# Substitutions in an antibody Fv against a DUF4307 domain-containing protein

The target is a DUF4307 domain-containing protein from the Terrabacteria group.

Target sequence: MFTVWVIWAGPGQTSHGLDTDDVGYEVVSAHRTVVHTQVSVDPGTTAKCAVQVLDKSYTIVGWKEIRVPASDQRTRSITTPVNTVSRGVTGLIHDCWVP

Starting Fv, with heavy (HC) and light (LC) chains each numbered sequentially: VH: QVQLVQSGAEVKKPGASVKVSCKASGYDFTDYLVNWVRQAPGQGLEWMGEIDPDNGDTYYDEKFQGRVTMTRDTSISTAYMELSRLRSDDTAVYYCARLADEDPISLDYWGQGTTVTVSS VL: DIQMTQSPSFLSASVGDRVTITCRASQSFSNSLAWYQQKPEKAPKRLIYKASNLASGVPSRFSGSGSGTEFTLTISSLQPEDFATYYCQQYNDKGLTFGQGTKLEIK

Modelled complex:
Amino acid sequence: MFTVWVIWAGPGQTSHGLDTDDVGYEVVSAHRTVVHTQVSVDPGTTAKCAVQVLDKSYTIVGWKEIRVPASDQRTRSITTPVNTVSRGVTGLIHDCWVP
Amino acid sequence: QVQLVQSGAEVKKPGASVKVSCKASGYDFTDYLVNWVRQAPGQGLEWMGEIDPDNGDTYYDEKFQGRVTMTRDTSISTAYMELSRLRSDDTAVYYCARLADEDPISLDYWGQGTTVTVSS
Amino acid sequence: DIQMTQSPSFLSASVGDRVTITCRASQSFSNSLAWYQQKPEKAPKRLIYKASNLASGVPSRFSGSGSGTEFTLTISSLQPEDFATYYCQQYNDKGLTFGQGTKLEIK
Repeated sequence: MFTVWVIWAGPGQTSHGLDTDDVGYEVVSAHRTVVHTQVSVDPGTTAKCAVQVLDKSYTIVGWKEIRVPASDQRTRSITTPVNTVSRGVTGLIHDCWVP
Repeated sequence: QVQLVQSGAEVKKPGASVKVSCKASGYDFTDYLVNWVRQAPGQGLEWMGEIDPDNGDTYYDEKFQGRVTMTRDTSISTAYMELSRLRSDDTAVYYCARLADEDPISLDYWGQGTTVTVSS
Repeated sequence: DIQMTQSPSFLSASVGDRVTITCRASQSFSNSLAWYQQKPEKAPKRLIYKASNLASGVPSRFSGSGSGTEFTLTISSLQPEDFATYYCQQYNDKGLTFGQGTKLEIK
């Protein structure tokens, strides 16, 4: 009973191997920035990420939440078009999580 | 396989409206922006706007702002473009096209086109 | 205002020729540019994306190059099925913008 309790409370959901890498971005207009990312997570795991675009004052001018579908590959390359209310100067992941 | 199938040809009088449909198959419709491009007889390609099927957000070329409405129905994987107050110079072939996954500033799959003729 | 200008607007060539089509933007907006082929009464077909990447299923005789404000499409050895109209396209502050087209005809 106690051992089953420990296994059930185990870390399966807390580690998932989640890691991100901001590969780059392209500011293609005053209304769109294309963000290139790599997301690593344990195979078979679905993740979600928030991708952001910042202006020169570090204000968020664009935001897109994306689904990273489960895959047999650990590392997934994702290209995200993010619409913006004004011209961005950088694009990157804000955060990723397992829902 | 990815496919975009458009509604049939339309003949309209000036002042009327037209609504063209674009049914997507072979991919997750909500993951890709849909663009509308038209081509008048003997002319080049003219971008009209785009819609994000996930949330319904649109972005129109200023030439069409106020006359064009782009919508979608995610339950049947279908995008729509409606152009109102038609004029004879709106006579064209209207295409829907999908924004590419690997280059989301270019269009990788196109519908077959819908001919709209506006004549008095 | 950002404009895309193709050169030439019209080109006559023979099977086996090497053909080059140029696309110029009035401003350097993006290093990503696409090329499309359109045959009469058909939808356009994407040939090149990101200036130089060959789209899936496109023959290797097609190639793209360039950056900044000047881009080229090259057909290394023209085939009968290549006679068509070619368009460049970029994304800019006006959205998707197409060049005016280059009609390639048999000499």

All structures and outcomes here are computational predictions, and none has been tested experimentally.

## Step 1: HC L33K

HC L33, in CDR-H1, only grazes target R32. Replacing it with lysine is predicted to be harmless, and the starting design remains the current lead. The lysine rests against target P81 and hydrogen-bonds to target N83, but its positive charge lies near that of R32, which may cancel the gain.

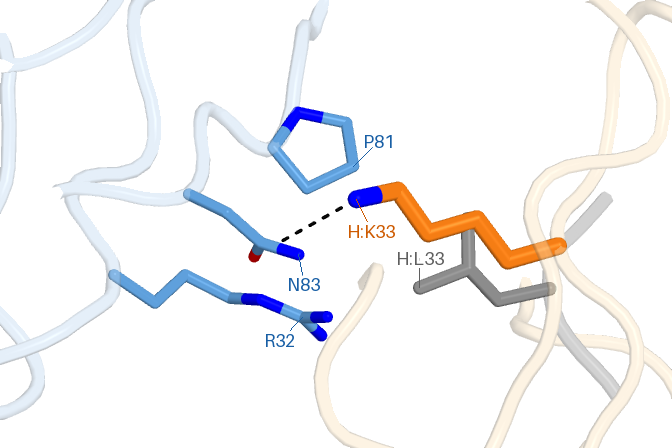
HC L33K beside target R32, P81 and N83, with the old side chain gray, the new one orange and target residues blue. Throughout, dashed lines are the polar contacts of just the one model drawn; the text goes by what most predictions agree on, which may be fewer bonds.

## Step 2: HC L33Y

The same leucine, at the edge of target R32, now becomes tyrosine. Predicted affinity rises, and this variant becomes the current lead. The tyrosine packs against target P81. Aromatic rings often pair well with proline, which probably explains the benefit.

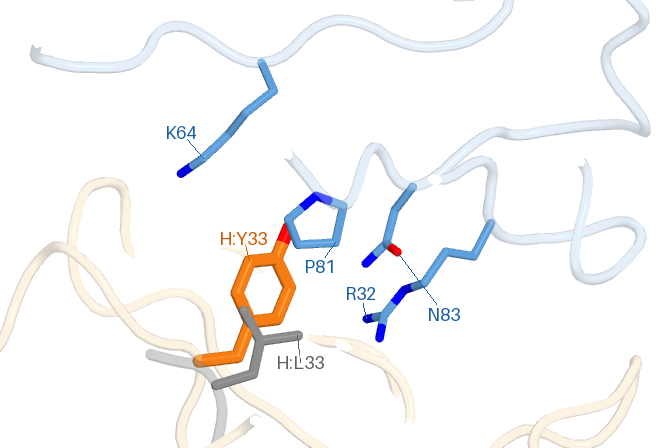
HC L33Y among target R32, K64, P81 and N83.

## Step 3: HC D54E

HC D54 in CDR-H2, which brushes target K64 and E65, is lengthened to glutamate. Predicted affinity holds steady, so the aspartate stays. Glutamate makes the same marginal contacts, suggesting that extra reach offers little here.

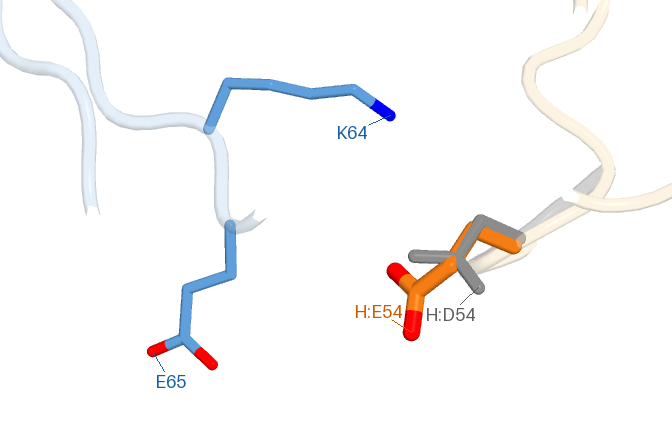
HC D54E near target K64 and E65.

## Step 4: LC D93G

LC D93, in CDR-L3, forms a salt bridge with target R87, lies against target A30 and hydrogen-bonds to that alanine's backbone. Substituting glycine is predicted to be very harmful, and the change is dropped. The variant cannot be placed reliably on the target. Losing the side chain probably removes an anchor, and glycine may also loosen the loop.

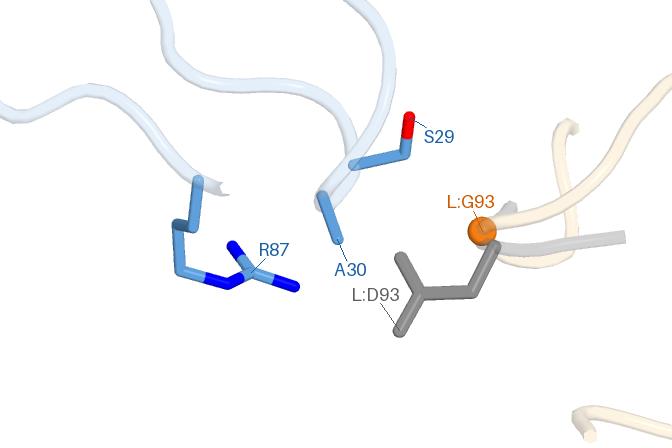
LC D93G laid onto the earlier design's pose, with target S29, A30 and R87.

## Step 5: HC D52F

Phenylalanine replaces HC D52, the CDR-H2 residue that forms a salt bridge with target K64. Predicted affinity falls, leaving the current lead in place. The ring does lie against K64, but nonpolar contact with a lysine apparently cannot make up for the lost charge pair.

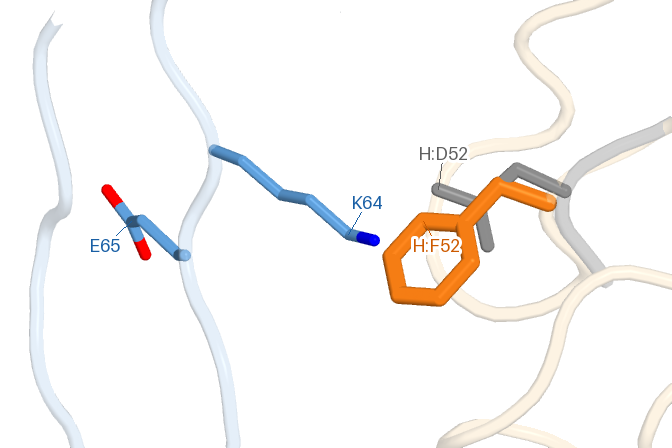
HC D52F beside target K64 and E65.

## Step 6: LC D93E

LC D93, the partner of target A30 and R87, changes to glutamate. This is predicted to be harmless, though it is not carried forward. Glutamate keeps both the salt bridge and the backbone hydrogen bond. Its packing shifts to target S29, which LC Y91 stops contacting. Together with the glycine result, this suggests that the carboxylate matters more than side-chain length.

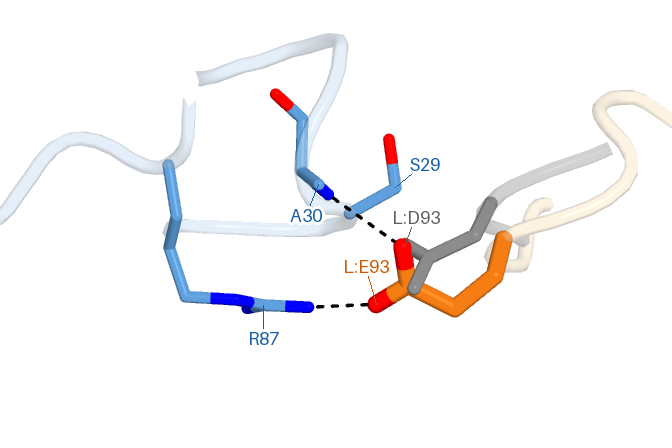
LC D93E with target S29, A30 and R87.

## Step 7: HC P104E

HC P104, in CDR-H3, nestles against target V34, T79 and P81 while its backbone hydrogen-bonds to target R32. Glutamate here is predicted to be harmful, so proline stays. No dependable model of the complex emerges. A flexible, charged side chain is probably a poor match for this largely nonpolar patch, and proline may also help shape the loop.

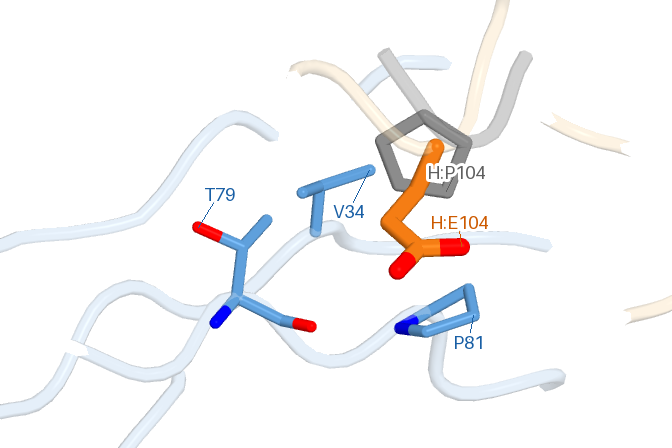
HC P104E with target V34, T79 and P81.

## Step 8: HC Y59L

HC Y59 in CDR-H2 leans on target H31. With leucine in its place, predicted affinity falls, and the tyrosine is retained. Leucine finds no consistent partner, probably because it lacks the reach and flat face that let tyrosine meet the histidine ring.

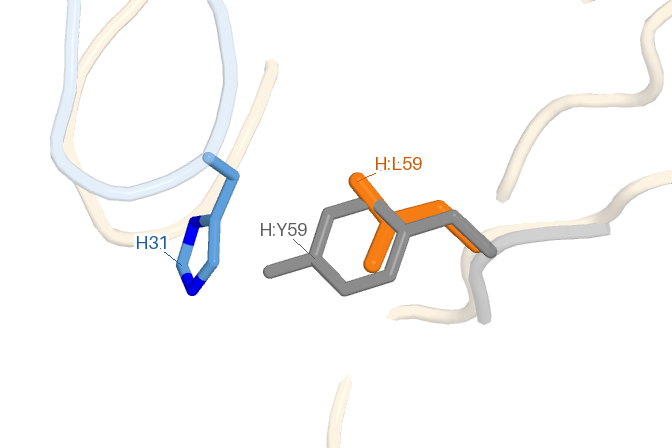
HC Y59L near target H31.

## Step 9: HC D28I

Isoleucine replaces HC D28, a CDR-H1 residue that forms a salt bridge with target R67. The substitution is predicted to be helpful and joins HC L33Y in the current lead. Isoleucine packs against R67, whose long side chain offers nonpolar surface as well as charge. Because HC D31 also pairs with R67, a second acid may have added little.

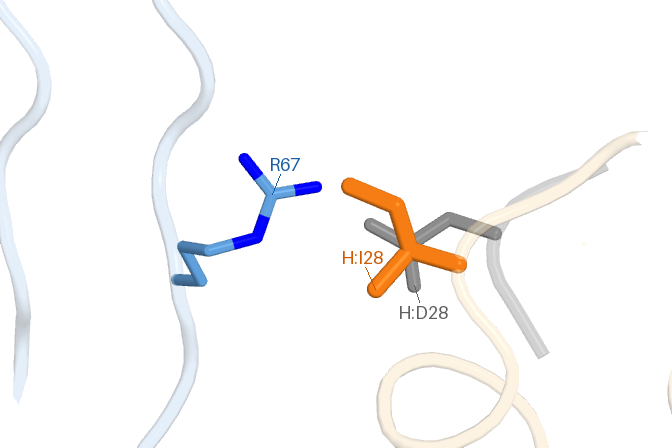
HC D28I beside target R67.

## Step 10: HC D31Y

HC D31, the remaining salt-bridge partner of target R67, becomes tyrosine. Predicted affinity is essentially unchanged, and the current lead keeps its aspartate. The ring settles against R67 while HC I28 loses its contact there, so the substitution seems to trade interactions without a net gain.

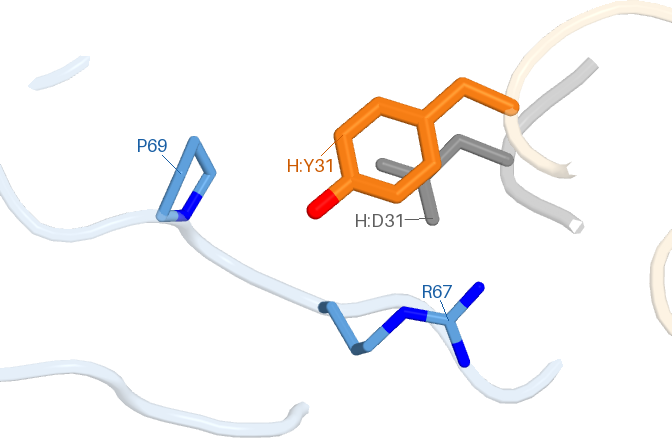
HC D31Y with target R67 and P69.

## Step 11: HC E50Y

HC E50, in CDR-H2, makes a salt bridge to target R32 and a hydrogen bond to target N83. When it becomes tyrosine, predicted affinity falls sharply, and the variant is set aside. Its position on the target is uncertain. The likely problem is that R32 loses a counter-charge and must also accommodate a bulky ring.

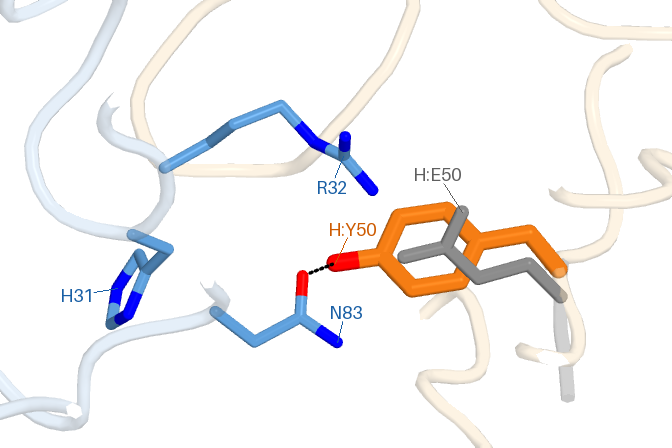
HC E50Y with target H31, R32 and N83.

## Step 12: LC Y91T

LC Y91 in CDR-L3 spans target V28, S29 and R32. Shrinking it to threonine is predicted to be harmful, so the current lead stands. Only the V28 contact survives, which suggests that the ring's breadth is needed to cover this surface.

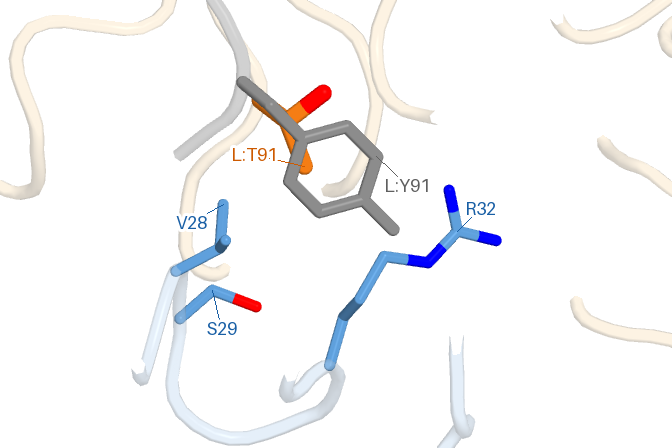
LC Y91T beside target V28, S29 and R32.

## Step 13: HC E50W

Tryptophan now replaces HC E50, the partner of target R32 and N83. It is predicted to be very harmful, and glutamate stays. Again, the complex cannot be modelled with confidence. Both aromatic substitutions remove charge and add bulk, so they cannot tell us which change costs more.

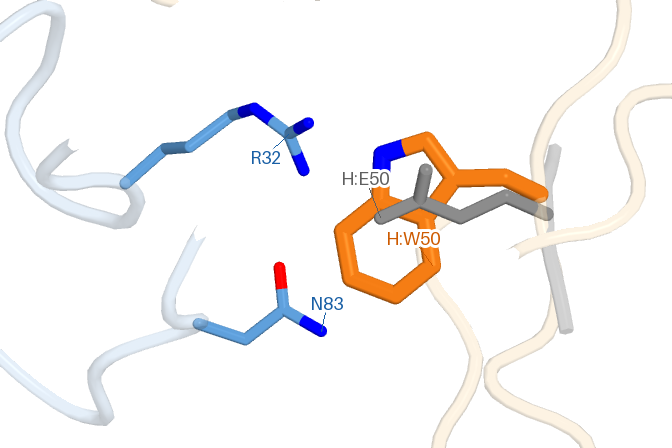
HC E50W with target R32 and N83.

## Step 14: LC L96Y

LC L96, in CDR-L3, has no lasting contact with the target. Changing it to tyrosine is predicted to be helpful, and the current lead takes on this substitution. The tyrosine hydrogen-bonds to target R32. Meanwhile, HC Y33 gains packing against R32 and a hydrogen bond to the backbone of target P81. The benefit may therefore come from both the direct bond and a closer fit nearby.

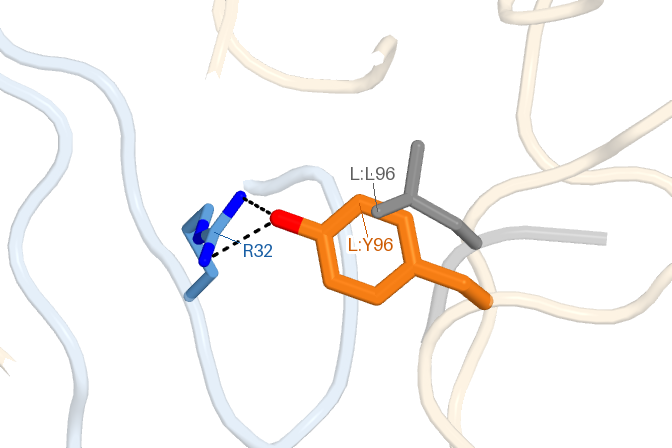
LC L96Y beside target R32.

## Step 15: HC Y33N

HC Y33 now lies against target R32, P81 and N83 and hydrogen-bonds to the P81 backbone. With asparagine there, predicted affinity falls steeply, so tyrosine is kept. Asparagine makes only a hydrogen bond to N83.

Elsewhere, HC T30 gains a backbone hydrogen bond to target K64, HC L99 meets target R32 and LC Y91 hydrogen-bonds to target S29, while HC D31 loses its salt bridge to target R67. The interface appears to shift without making up for the missing ring.

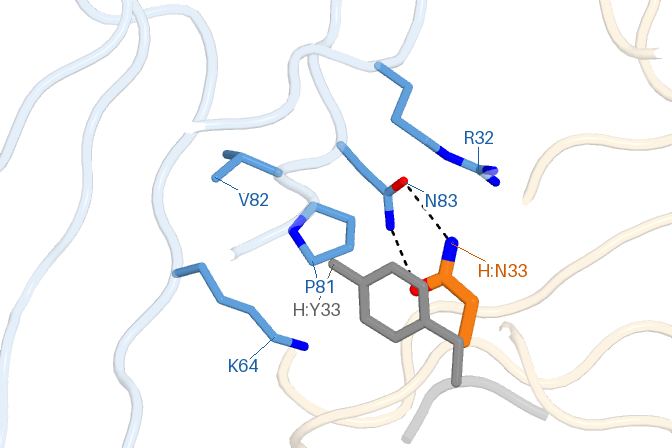
HC Y33N among target R32, K64, P81, V82 and N83.

## Step 16: HC Y33E

The same tyrosine, covering target R32, P81 and N83, becomes glutamate. This is predicted to be very harmful and is not adopted. Glutamate forms a salt bridge with R32 and a hydrogen bond with N83, yet these evidently do not replace the ring's packing. With HC E50 already pairing with R32, another acid may also crowd negative charges together.

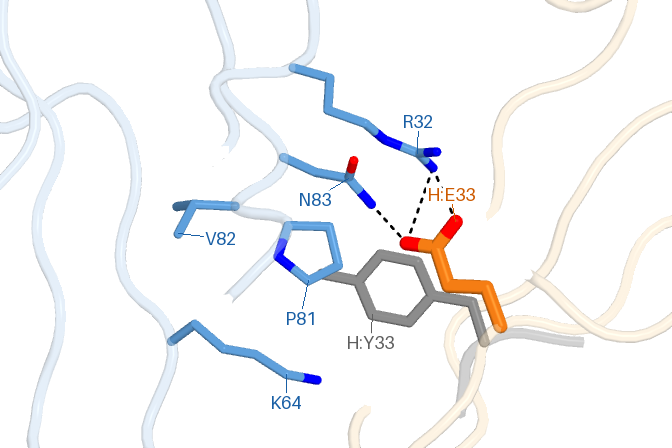
HC Y33E among target R32, K64, P81, V82 and N83.

## Step 17: HC I28T

HC I28, which only skims target R67 in the current lead, changes to threonine. Predicted affinity falls, and isoleucine remains. Threonine has no stable target contact. Isoleucine's advantage over both aspartate and threonine hints at a nonpolar preference, but so faint a contact does not really explain the loss.

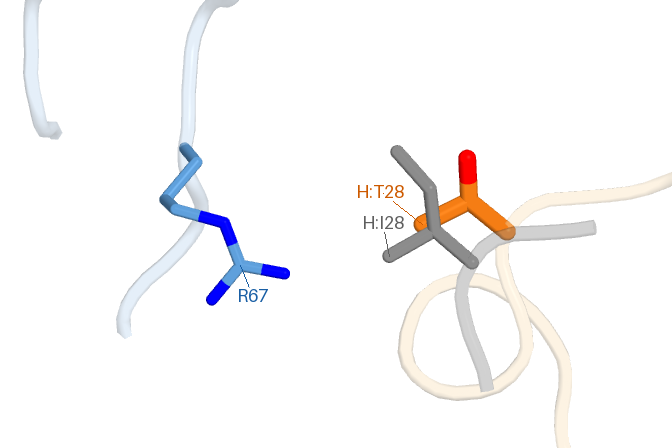
HC I28T near target R67.

## Step 18: LC Y96V

Valine replaces LC Y96, which hydrogen-bonds to target R32. The substitution is predicted to be harmful and is left out. Like the original leucine, valine makes no sustained contact. LC Y91 picks up a hydrogen bond to R32, but this apparently cannot stand in for the reach and hydroxyl of LC Y96.

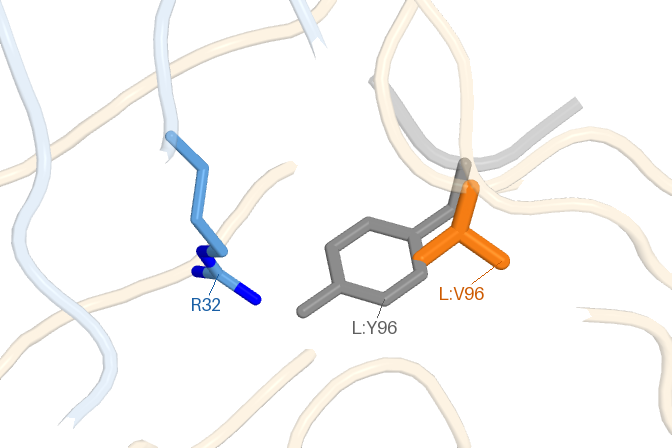
LC Y96V near target R32.

## The final design and what the target favors

The best design of the series carries HC D28I + HC L33Y + LC L96Y, and its predicted affinity is far above that of the start.

Final Fv: VH: QVQLVQSGAEVKKPGASVKVSCKASGYIFTDYYVNWVRQAPGQGLEWMGEIDPDNGDTYYDEKFQGRVTMTRDTSISTAYMELSRLRSDDTAVYYCARLADEDPISLDYWGQGTTVTVSS VL: DIQMTQSPSFLSASVGDRVTITCRASQSFSNSLAWYQQKPEKAPKRLIYKASNLASGVPSRFSGSGSGTEFTLTISSLQPEDFATYYCQQYNDKGYTFGQGTKLEIK

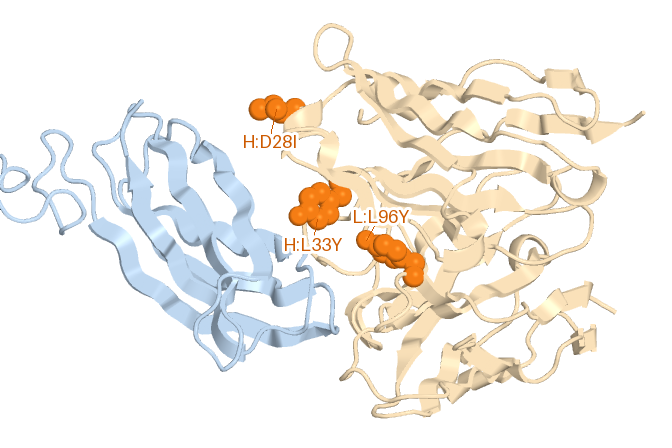
The final complex, with the target pale blue, the binder pale orange and side chains that differ from the start as orange spheres.

The predictions favor a binder that surrounds target R32 with one acid and several tyrosines. HC E50 supplies the charge, LC Y96 adds a hydrogen bond, and HC Y33 and LC Y91 pack against the arginine while extending to target P81 and V28, respectively.

Around that center, they favor an acid at HC 52 for target K64, and either aspartate or glutamate at LC 93 for target R87 and the A30 backbone. Proline suits HC 104 beside target V34 and P81, and tyrosine suits HC 59 against target H31. Near target R67, isoleucine is preferred at HC 28, although the reason is unclear. HC 31 tolerates tyrosine and HC 54 tolerates glutamate.

The largest predicted losses come from bulky aromatics at HC 50, glycine at LC 93, and asparagine or glutamate at HC 33. The predictions also argue against shrinking the other interface tyrosines, putting phenylalanine at HC 52 or placing an acid at HC 104. Above all, they favor keeping aromatic packing around target R32, even where a substitution offers an extra salt bridge.